The target is phenylacetic acid degradation protein PaaI, from a Deltaproteobacteria bacterium.

Target sequence: MMPPSQDHEWIKELFFRAAFVRDMGIELTCVGEDYVETALDITGRMTQQDGFVHAGVLATLADHTGGGAGWTACRRDQTVLSVEFKISMLRPAMGPRLRCRAEVIRAGKSVIFTEATVLGGDGREVARLTQTLAVVPIGIGNR

Starting minibinder: MSKFKIIIKKDGDGVLLSIKDLKTGQEVWRYFPPSQKEYLSLKIAVERMLSNFDLTKEDREYLAKIIAEAVAAAFNAKSGTVTEIIIEAEKN

Structure prediction before any mutation:
């Protein structure tokens, strides 16, 4: 099995290819050997009717961070697609800033399992996501 | 006493920014769509990115001005253009 790239510059570029992610203002703060860390400043457009961070924002942050972690276990000619994820909303989430860390739990040839933890503005865990990713070849038009 | 490597890449219609503390190796990345190209919006966002580093408020504001100006200028560049800046936040 080929070891993952330690340079990880290509992961940083892949992380920001998704237009939805580009518009949210997600910061990529660490790409490690088998993990990725992110942060997100919360704006008024991201809150739900009671002033807490919308669950969709939490899910997007955790899902994409999990995909980032999945890339650490891929070759440069591969990417990952989400097969399924489950997110547990553990506490009401507040800004001003969320932090997320996702790590590879197990990487096989065709499937990668990741887990992501989201911390609220007070540093407490507000959400946890588990994710199954399929490993696929990168398409020609996206290079 | 910090030294930073700033990489600014025009990527399609937007700009990808990297800020790396060369002493610690800590690095943060963020993409700016063309809807966020106005200088004041960029300066606020860059100041937030700089909050990932152990900097004084004065150094953070100084660096944010320089970096935001460079990012704003990069929106006018040809896609694929990369600009690298080395900045030292030194109190000497």
């Amino acid at each position: 099995m080929m070891p993952p790239s330690q340079d990880h510059e290509w992961i940083k570029e892949l992380f920001f290819r998704a237009a939805f992610v580009r518009d949210m203002g997600i910061e990529l703060t660490c790409v490690g050997e088998d993990y990725v860390e992110t942060a997100l400043d919360i704006t008024g457009r991201m809150t739900q009717q009671d002033g807490f961070v919308h669950a969709g924002v939490l899910a997007t942050l955790a899902d994409h961070t999990g995909g980032g972690a999945g890339w650490t276990a891929c070759r440069r000619d591969q990417t990952v697609l989400s097969v399924e994820f489950k997110i547990s909303m553990l506490r009401p989430a507040m800004g001003p800033r969320l932090r997320c860390r996702a790590e590879v739990i197990r990487a096989g040839k065709s499937v990668i399992f990741t887990e992501a933890t989201v911390l609220g503005g007070d540093g407490r865990e507000v959400a946890r996501l588990t994710q199954t990713l399929a490993v696929v070849p990168i398409g020609i038009g996206n290079r | 006493m910090s030294k930073f490597k700033i990489i600014i890449k025009k990527d399609g219609d937007g700009v990808l920014l990297s800020i790396k503390d060369l002493k610690t190796g800590q690095e943060v990345w963020r993409y700016f769509p063309p809807s966020q190209k106005e200088y004041l919006s960029l300066k606020i966002a860059v100041e937030r990115m700089l909050s990932n580093f152990d900097l004084t408020k004065e150094d953070r504001e100084y660096l944010a001005k320089i970096i935001a100006e460079a990012v704003a200028a990069a929106f006018n560049a040809k896609s694929g253009t990369v600009t690298e800046i080395i900045i030292e936040a030194e109190k000497n």

All structures and binding outcomes here are predictions, with no experimental measurements behind them.

Should I worry that the binder substitutions Asp11→Gly, Arg30→Pro and Met49→Pro might wreck binding?

Yes, binding is predicted to be far worse than for the starting design, our first reference. There, Asp11 forms a salt bridge with target Arg22, Arg30 lies against target Gly25 and Glu27, and Met49 also meets that glutamate. The variant has no reliable pose. Proline lacks a backbone NH and may disrupt both the strand at 30 and the helix at 49.

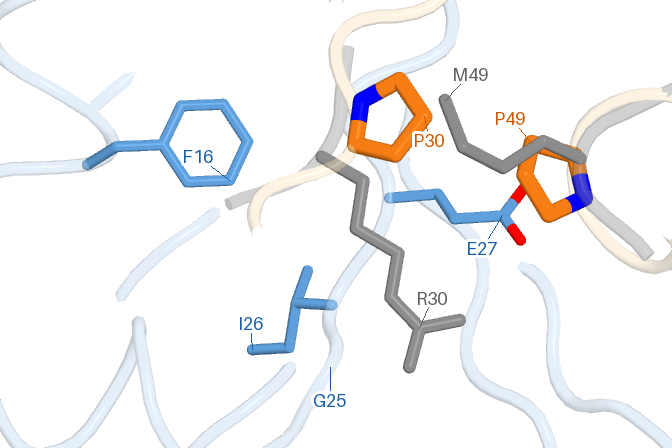
Arg30→Pro and Met49→Pro overlaid on the reference pose, with old side chains gray, new ones orange, and target Phe16, Gly25, Ile26 and Glu27 blue. Only one of the repeated predictions is pictured each time, with dashes for its possible hydrogen bonds; the discussion ignores those that don't recur across predictions.

True or false: Leu16→Gln, Arg48→Tyr and Met49→Trp make a weaker binder.

True, it is predicted to be much weaker, and its placement becomes uncertain. In the reference, Leu16 rests on target Phe16, Arg48 pairs with target Asp41, and Met49 touches target Glu27. A polar glutamine may suit the phenyl ring poorly, and the new aromatics may crowd the helix face.

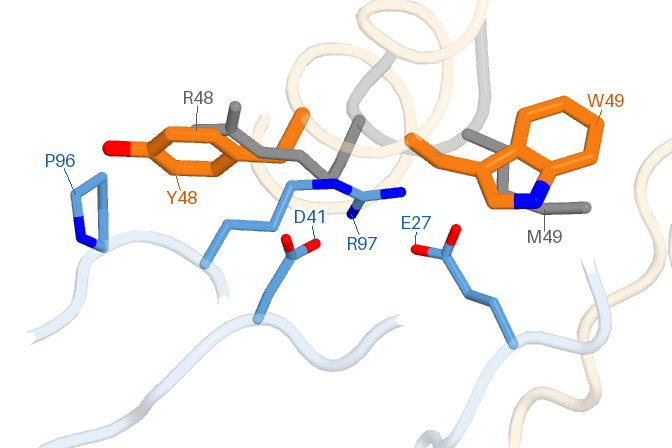
Arg48→Tyr and Met49→Trp beside target Glu27, Asp41, Pro96 and Arg97.

Are Leu16→Ile, Pro33→Ile and Asn52→Trp favourable or unfavourable for binding?

Strongly unfavourable, by prediction. No convincing complex forms. Reference Leu16 contacts target Phe16, Pro33 grazes target Arg22 and Asp23, and Asn52 hydrogen-bonds to target Glu27, Arg97 and Arg99. Tryptophan is unlikely to reproduce that polar network, though the other substitutions may share the blame.

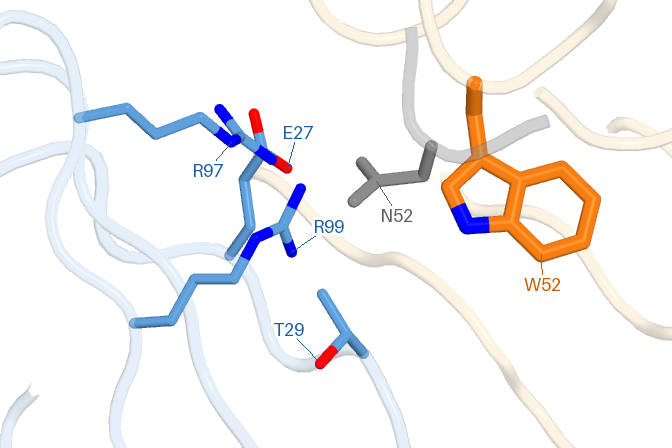
Asn52→Trp overlaid on the reference pose, near target Glu27, Thr29, Arg97 and Arg99.

Which label fits Glu27→Leu, Arg30→Thr and Ser51→Lys: beneficial, detrimental or neutral?

Detrimental, the prediction says, and the pose is unresolved. The binder gives up its Glu27, which pairs with target Lys12 but lies near the like-charged target Glu9, and its Arg30, which lies along the target. Ser51 only brushes target Arg97, where a lysine might be repelled.

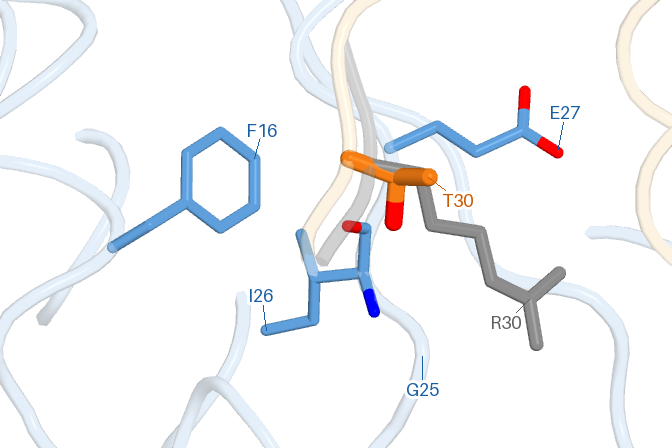
Arg30→Thr overlaid on the reference pose, near target Phe16, Gly25, Ile26 and Glu27.

Could you say whether the binder attaches better after Tyr31→Asp and Ser51→Glu?

No, it is expected to attach far less well, with no dependable pose. Tyr31, on the binder's third strand, covers target Phe16 and Arg22, and a charged aspartate is probably a poor neighbour for the phenyl ring. Glu51 might have paired with nearby target Arg97, but any such benefit does not rescue the variant.

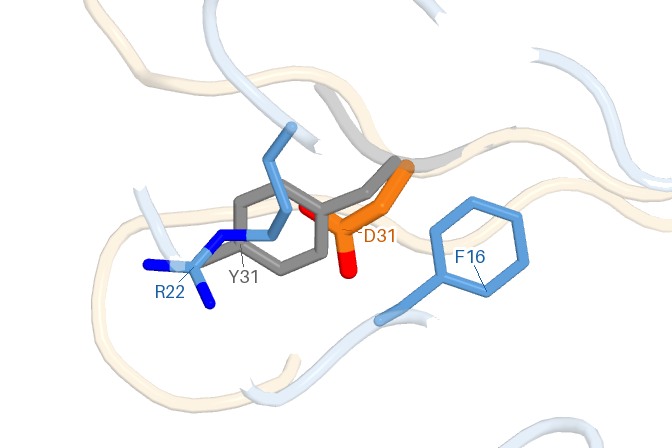
Tyr31→Asp beside target Phe16 and Arg22.

I'm worried that Glu27→Lys and Asn52→Ser might ruin binding. Should I be?

Yes, binding is predicted to fall sharply, and the binder finds no settled position. Lysine at binder position 27 would turn the attraction to target Lys12 into repulsion, even while suiting target Glu9. Serine may be too short to reach Asn52's partners, target Glu27, Arg97 and Arg99.

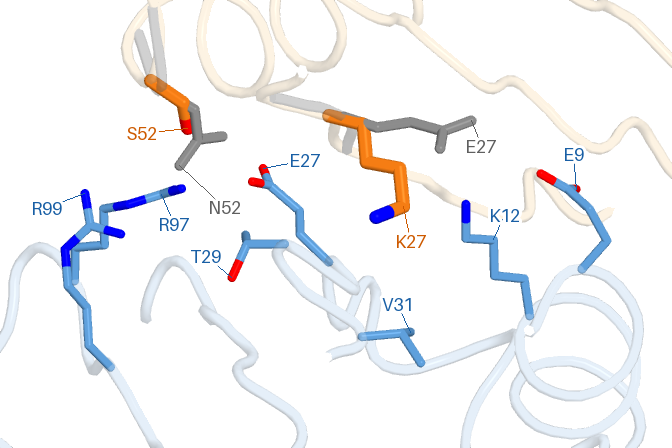
Glu27→Lys and Asn52→Ser overlaid on the reference pose, near target Glu9, Lys12, Glu27, Thr29, Val31, Arg97 and Arg99.

Is it true or false that Arg48→Asn weakens binding?

False, it is predicted to strengthen it, and this variant becomes the reference. On the binder's helix, Arg48's salt bridge to target Asp41 gives way to a hydrogen bond from Asn48, which also rests against target Arg97. A short, neutral amide plausibly serves the aspartate without bringing positive charge near that arginine. Binder Arg30 leaves target Gly25, and in the new reference it pairs with target Asp41.

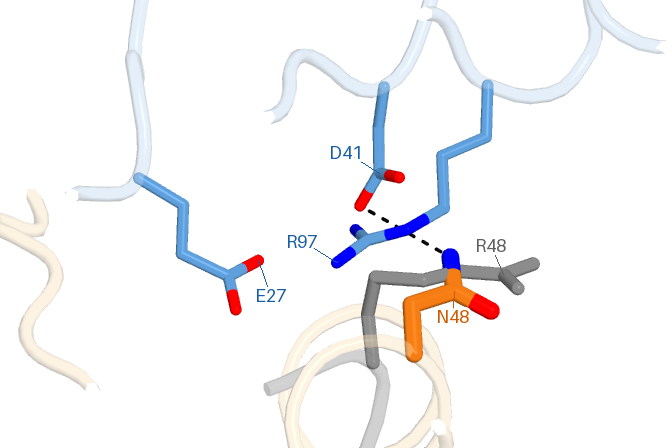
Arg48→Asn beside target Glu27, Asp41 and Arg97.

Do Asp11→Glu, Asn48→Thr and Met49→Phe count as favourable or unfavourable?

Unfavourable, as computed. Glu11 keeps the salt bridge to target Arg22, and Phe49 still meets target Glu27. Thr48 touches target Asp41 but loses the hydrogen bond to it and the contact with target Arg97. Binder Arg30 also loses its bridge to Asp41. The looser hold on that aspartate may outweigh a hydrogen bond gained between binder Asn52 and target Arg97.

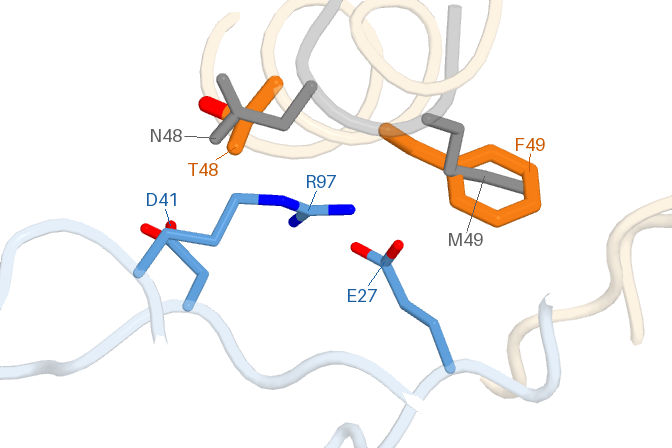
Asn48→Thr and Met49→Phe beside target Glu27, Asp41 and Arg97.

Would you label Glu27→Val with Tyr31→Pro beneficial, detrimental or neutral?

Beneficial in the prediction, so both substitutions enter the reference. Binder Val27 only skims target Leu28 and Thr29, but it removes the negative charge near target Glu9. Pro31 gives up tyrosine's hydrogen bond to target Arg22, yet fits against Phe16, Arg22 and now Gly25. Binder Pro33 settles onto target Asp23, while binder Asp11 loses its salt bridge. Either less repulsion or closer packing could explain the gain.

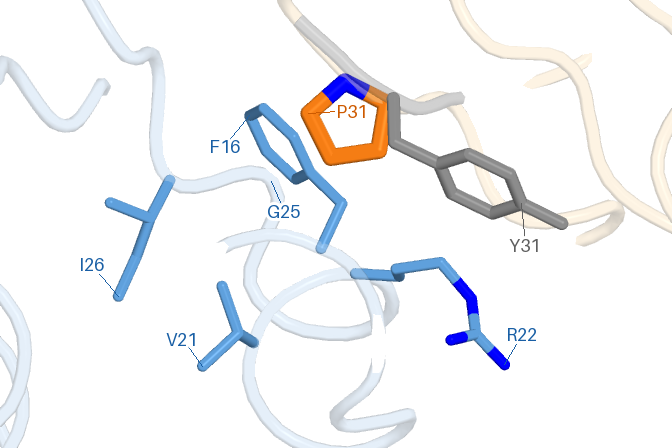
Tyr31→Pro beside target Phe16, Val21, Arg22, Gly25 and Ile26.

Does the binder attach better than before after Ile7→Thr?

No, predicted binding is about as before, and the reference stands. Neither side chain at this first-strand position makes lasting contact with the target.

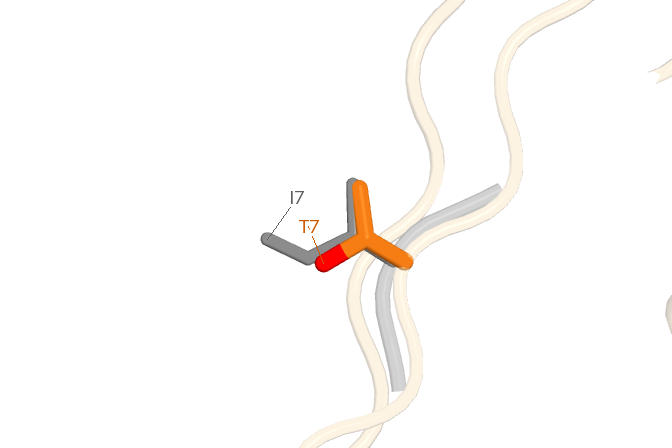
Ile7→Thr, with no target residue close enough to draw.

Is there reason to fear that Leu16→Met, Lys37→Glu and Leu40→Glu will spoil binding?

No, they seem to leave predicted binding alone, and they are not kept. Methionine, also nonpolar, takes over leucine's contact with target Phe16. Binder positions 37 and 40 have no steady target partner before or after.

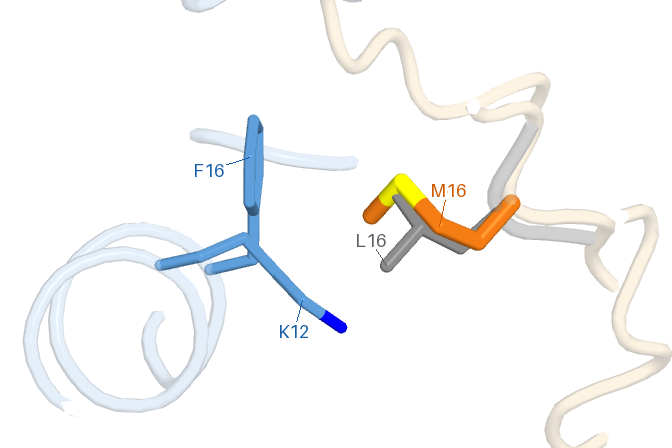
Leu16→Met beside target Lys12 and Phe16.

True or false: Leu16→Met, Ala45→Asn and Ser51→Thr leave the binder weaker.

False, it is modelled as stronger, and the reference adopts all three. Met16 stays on target Phe16. Asn45 presses against target Asp41, which alanine hardly reached, although binder Asn48 now packs less against it. Thr51 turns serine's glancing contact into a hydrogen bond with target Arg99. Since Met16 also appeared in the preceding neutral variant, the helix substitutions are the likelier cause.

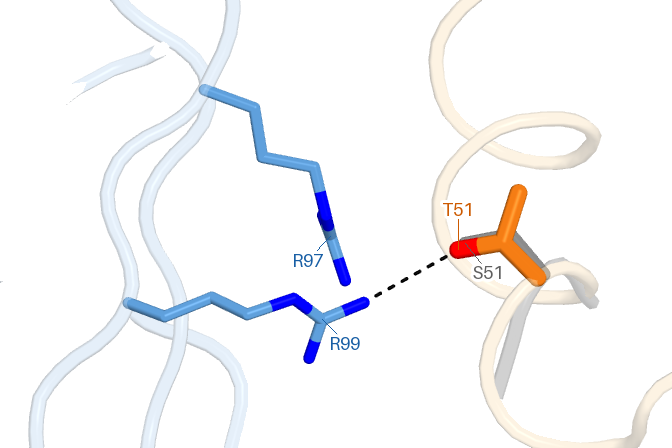
Ser51→Thr beside target Arg97 and Arg99.

Is the pair Lys37→Glu and Ile44→Gln favourable or unfavourable?

Very unfavourable, according to the prediction. Neither binder position holds a steady target contact in either design, so contacts do not explain this. Glu37 was tolerated in an earlier combination, which casts suspicion on Gln44, perhaps through the loss of nonpolar packing within the binder.

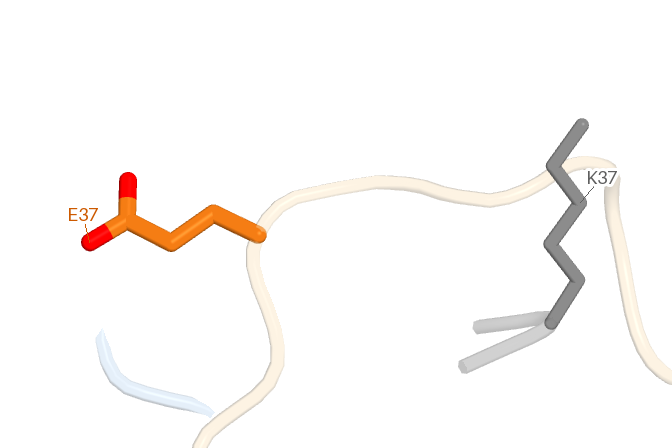
Lys37→Glu, with the reference binder overlaid on the new pose and no target residue close enough to draw.

Beneficial, detrimental or neutral: which describes Met16→Gln, Pro33→Ala and Met49→Gln?

Heavily detrimental to predicted binding, with no trustworthy pose. The substitutions replace the side chains that lie against target Phe16, Asp23 and Glu27, respectively. Both variants with glutamine at binder position 16 fare badly, consistent with a need for a nonpolar partner for the phenyl ring, though neither isolates it.

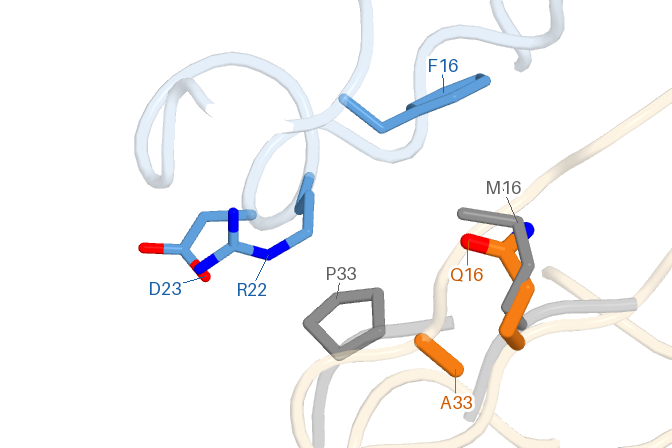
Met16→Gln and Pro33→Ala overlaid on the reference pose, near target Phe16, Arg22 and Asp23.

Could you tell me whether Val28→Ile, Asn48→Asp and Thr51→Pro help the binder attach?

No, it is predicted to attach much less well. Ile28 keeps valine's contacts with target Glu27 and Thr29. Asp48, however, replaces a hydrogen bond to target Asp41 with a like-charge encounter, and Pro51 drops the bond to target Arg99. Binder Asn52 also loses its hold on target Glu27 and Thr29, perhaps because proline distorts the helix.

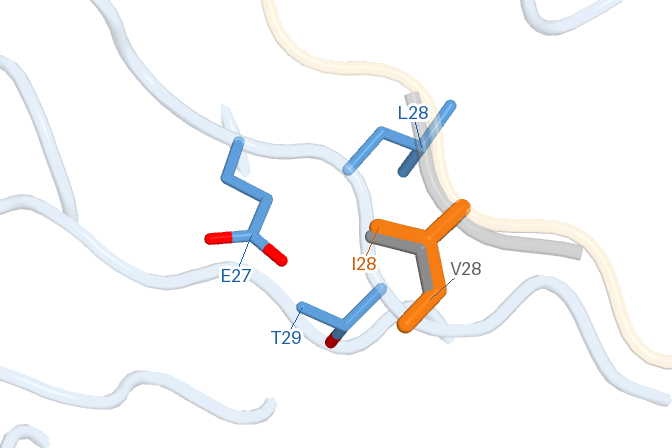
Val28→Ile beside target Glu27, Leu28 and Thr29.

Should I be concerned that Ile19→Val and Ala77→Gln might damage binding?

No, predicted binding barely shifts, and the reference is unchanged. Neither position, one in the binder's second strand and one in a loop, engages the target steadily. Binder Pro31 picks up a contact with target Ile26, to no evident benefit.

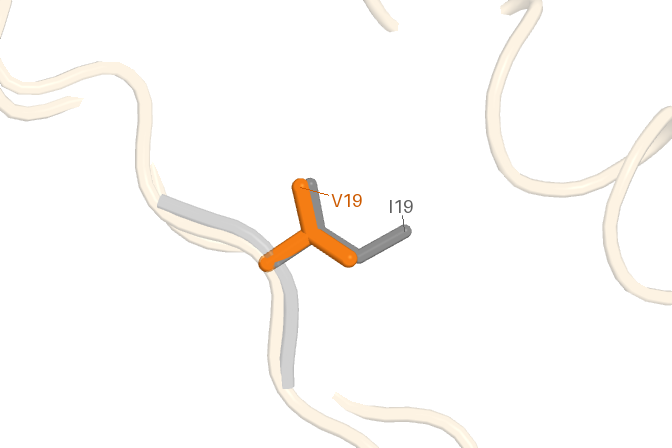
Ile19→Val, with no target residue close enough to draw.

True or false: Gly25→Leu, Val28→Phe and Arg30→Leu produce a weaker binder.

True, predicted binding is far weaker, and no clear pose emerges. All three lie on the binder's third strand, where Gly25 grazes target Pro4, Val28 sits against target Glu27 and Thr29, and Arg30 pairs with target Asp41. Leucine cannot form that salt bridge, and the added bulk at 25 and 28 may push the strand away.

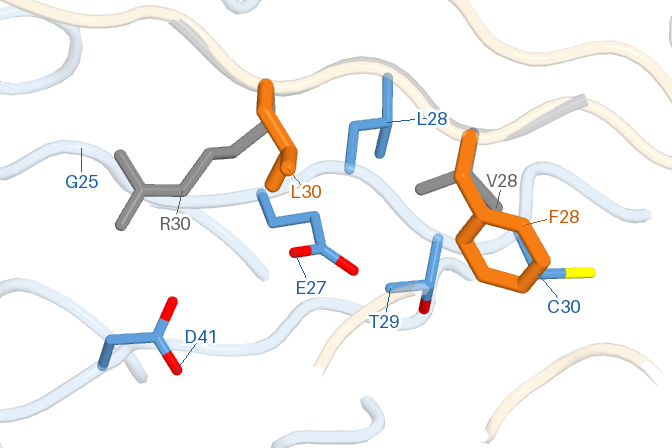
Val28→Phe and Arg30→Leu overlaid on the reference pose, near target Gly25, Glu27, Leu28, Thr29, Cys30 and Asp41.

Which design comes out best overall?

It is the one carrying Leu16→Met, Glu27→Val, Tyr31→Pro, Ala45→Asn, Arg48→Asn and Ser51→Thr. It is predicted to bind far better than the start, with a confidently modelled interface.

Its sequence: MSKFKIIIKKDGDGVMLSIKDLKTGQVVWRPFPPSQKEYLSLKINVENMLTNFDLTKEDREYLAKIIAEAVAAAFNAKSGTVTEIIIEAEKN

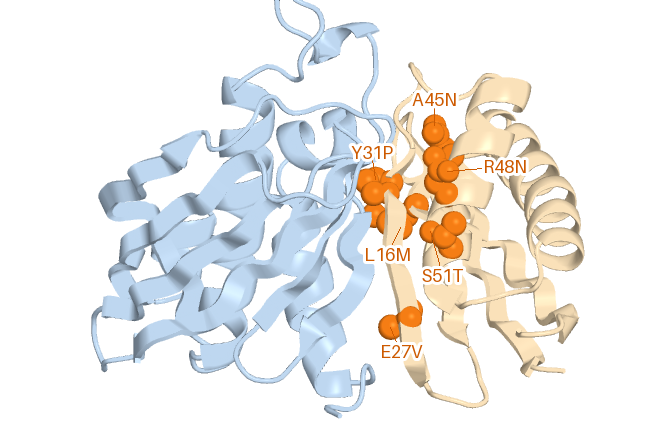
The whole final complex, with the target pale blue, the binder pale orange, and side chains that differ from the start as orange spheres.

What does this target want from a binder?

The predictions favour a strand in which binder Trp29 makes a backbone hydrogen bond with target Leu28, and nonpolar Met16, Trp29 and Pro31 gather around target Phe16. Nearby, they favour a small uncharged side chain at binder position 27, compact Val28 against target Glu27 and Thr29, Arg30 reaching target Asp41, and Pro33 on target Asp23.

On the binder's helix, they favour short, neutral polar side chains: Asn45 and Asn48 at target Asp41, Thr51 at target Arg99, and Asn52 linking target Glu27 and Arg99, with Met49 resting on that glutamate.

They disfavour polar or charged groups against target Phe16, negative charge beside target Asp41 or Glu9, proline in the contacting helix, bulky aromatics at binder positions 28, 48, 49 and 52, and possibly the loss of binder Ile44. Most of these warnings come from combined substitutions, and only Arg48→Asn shows a predicted gain on its own.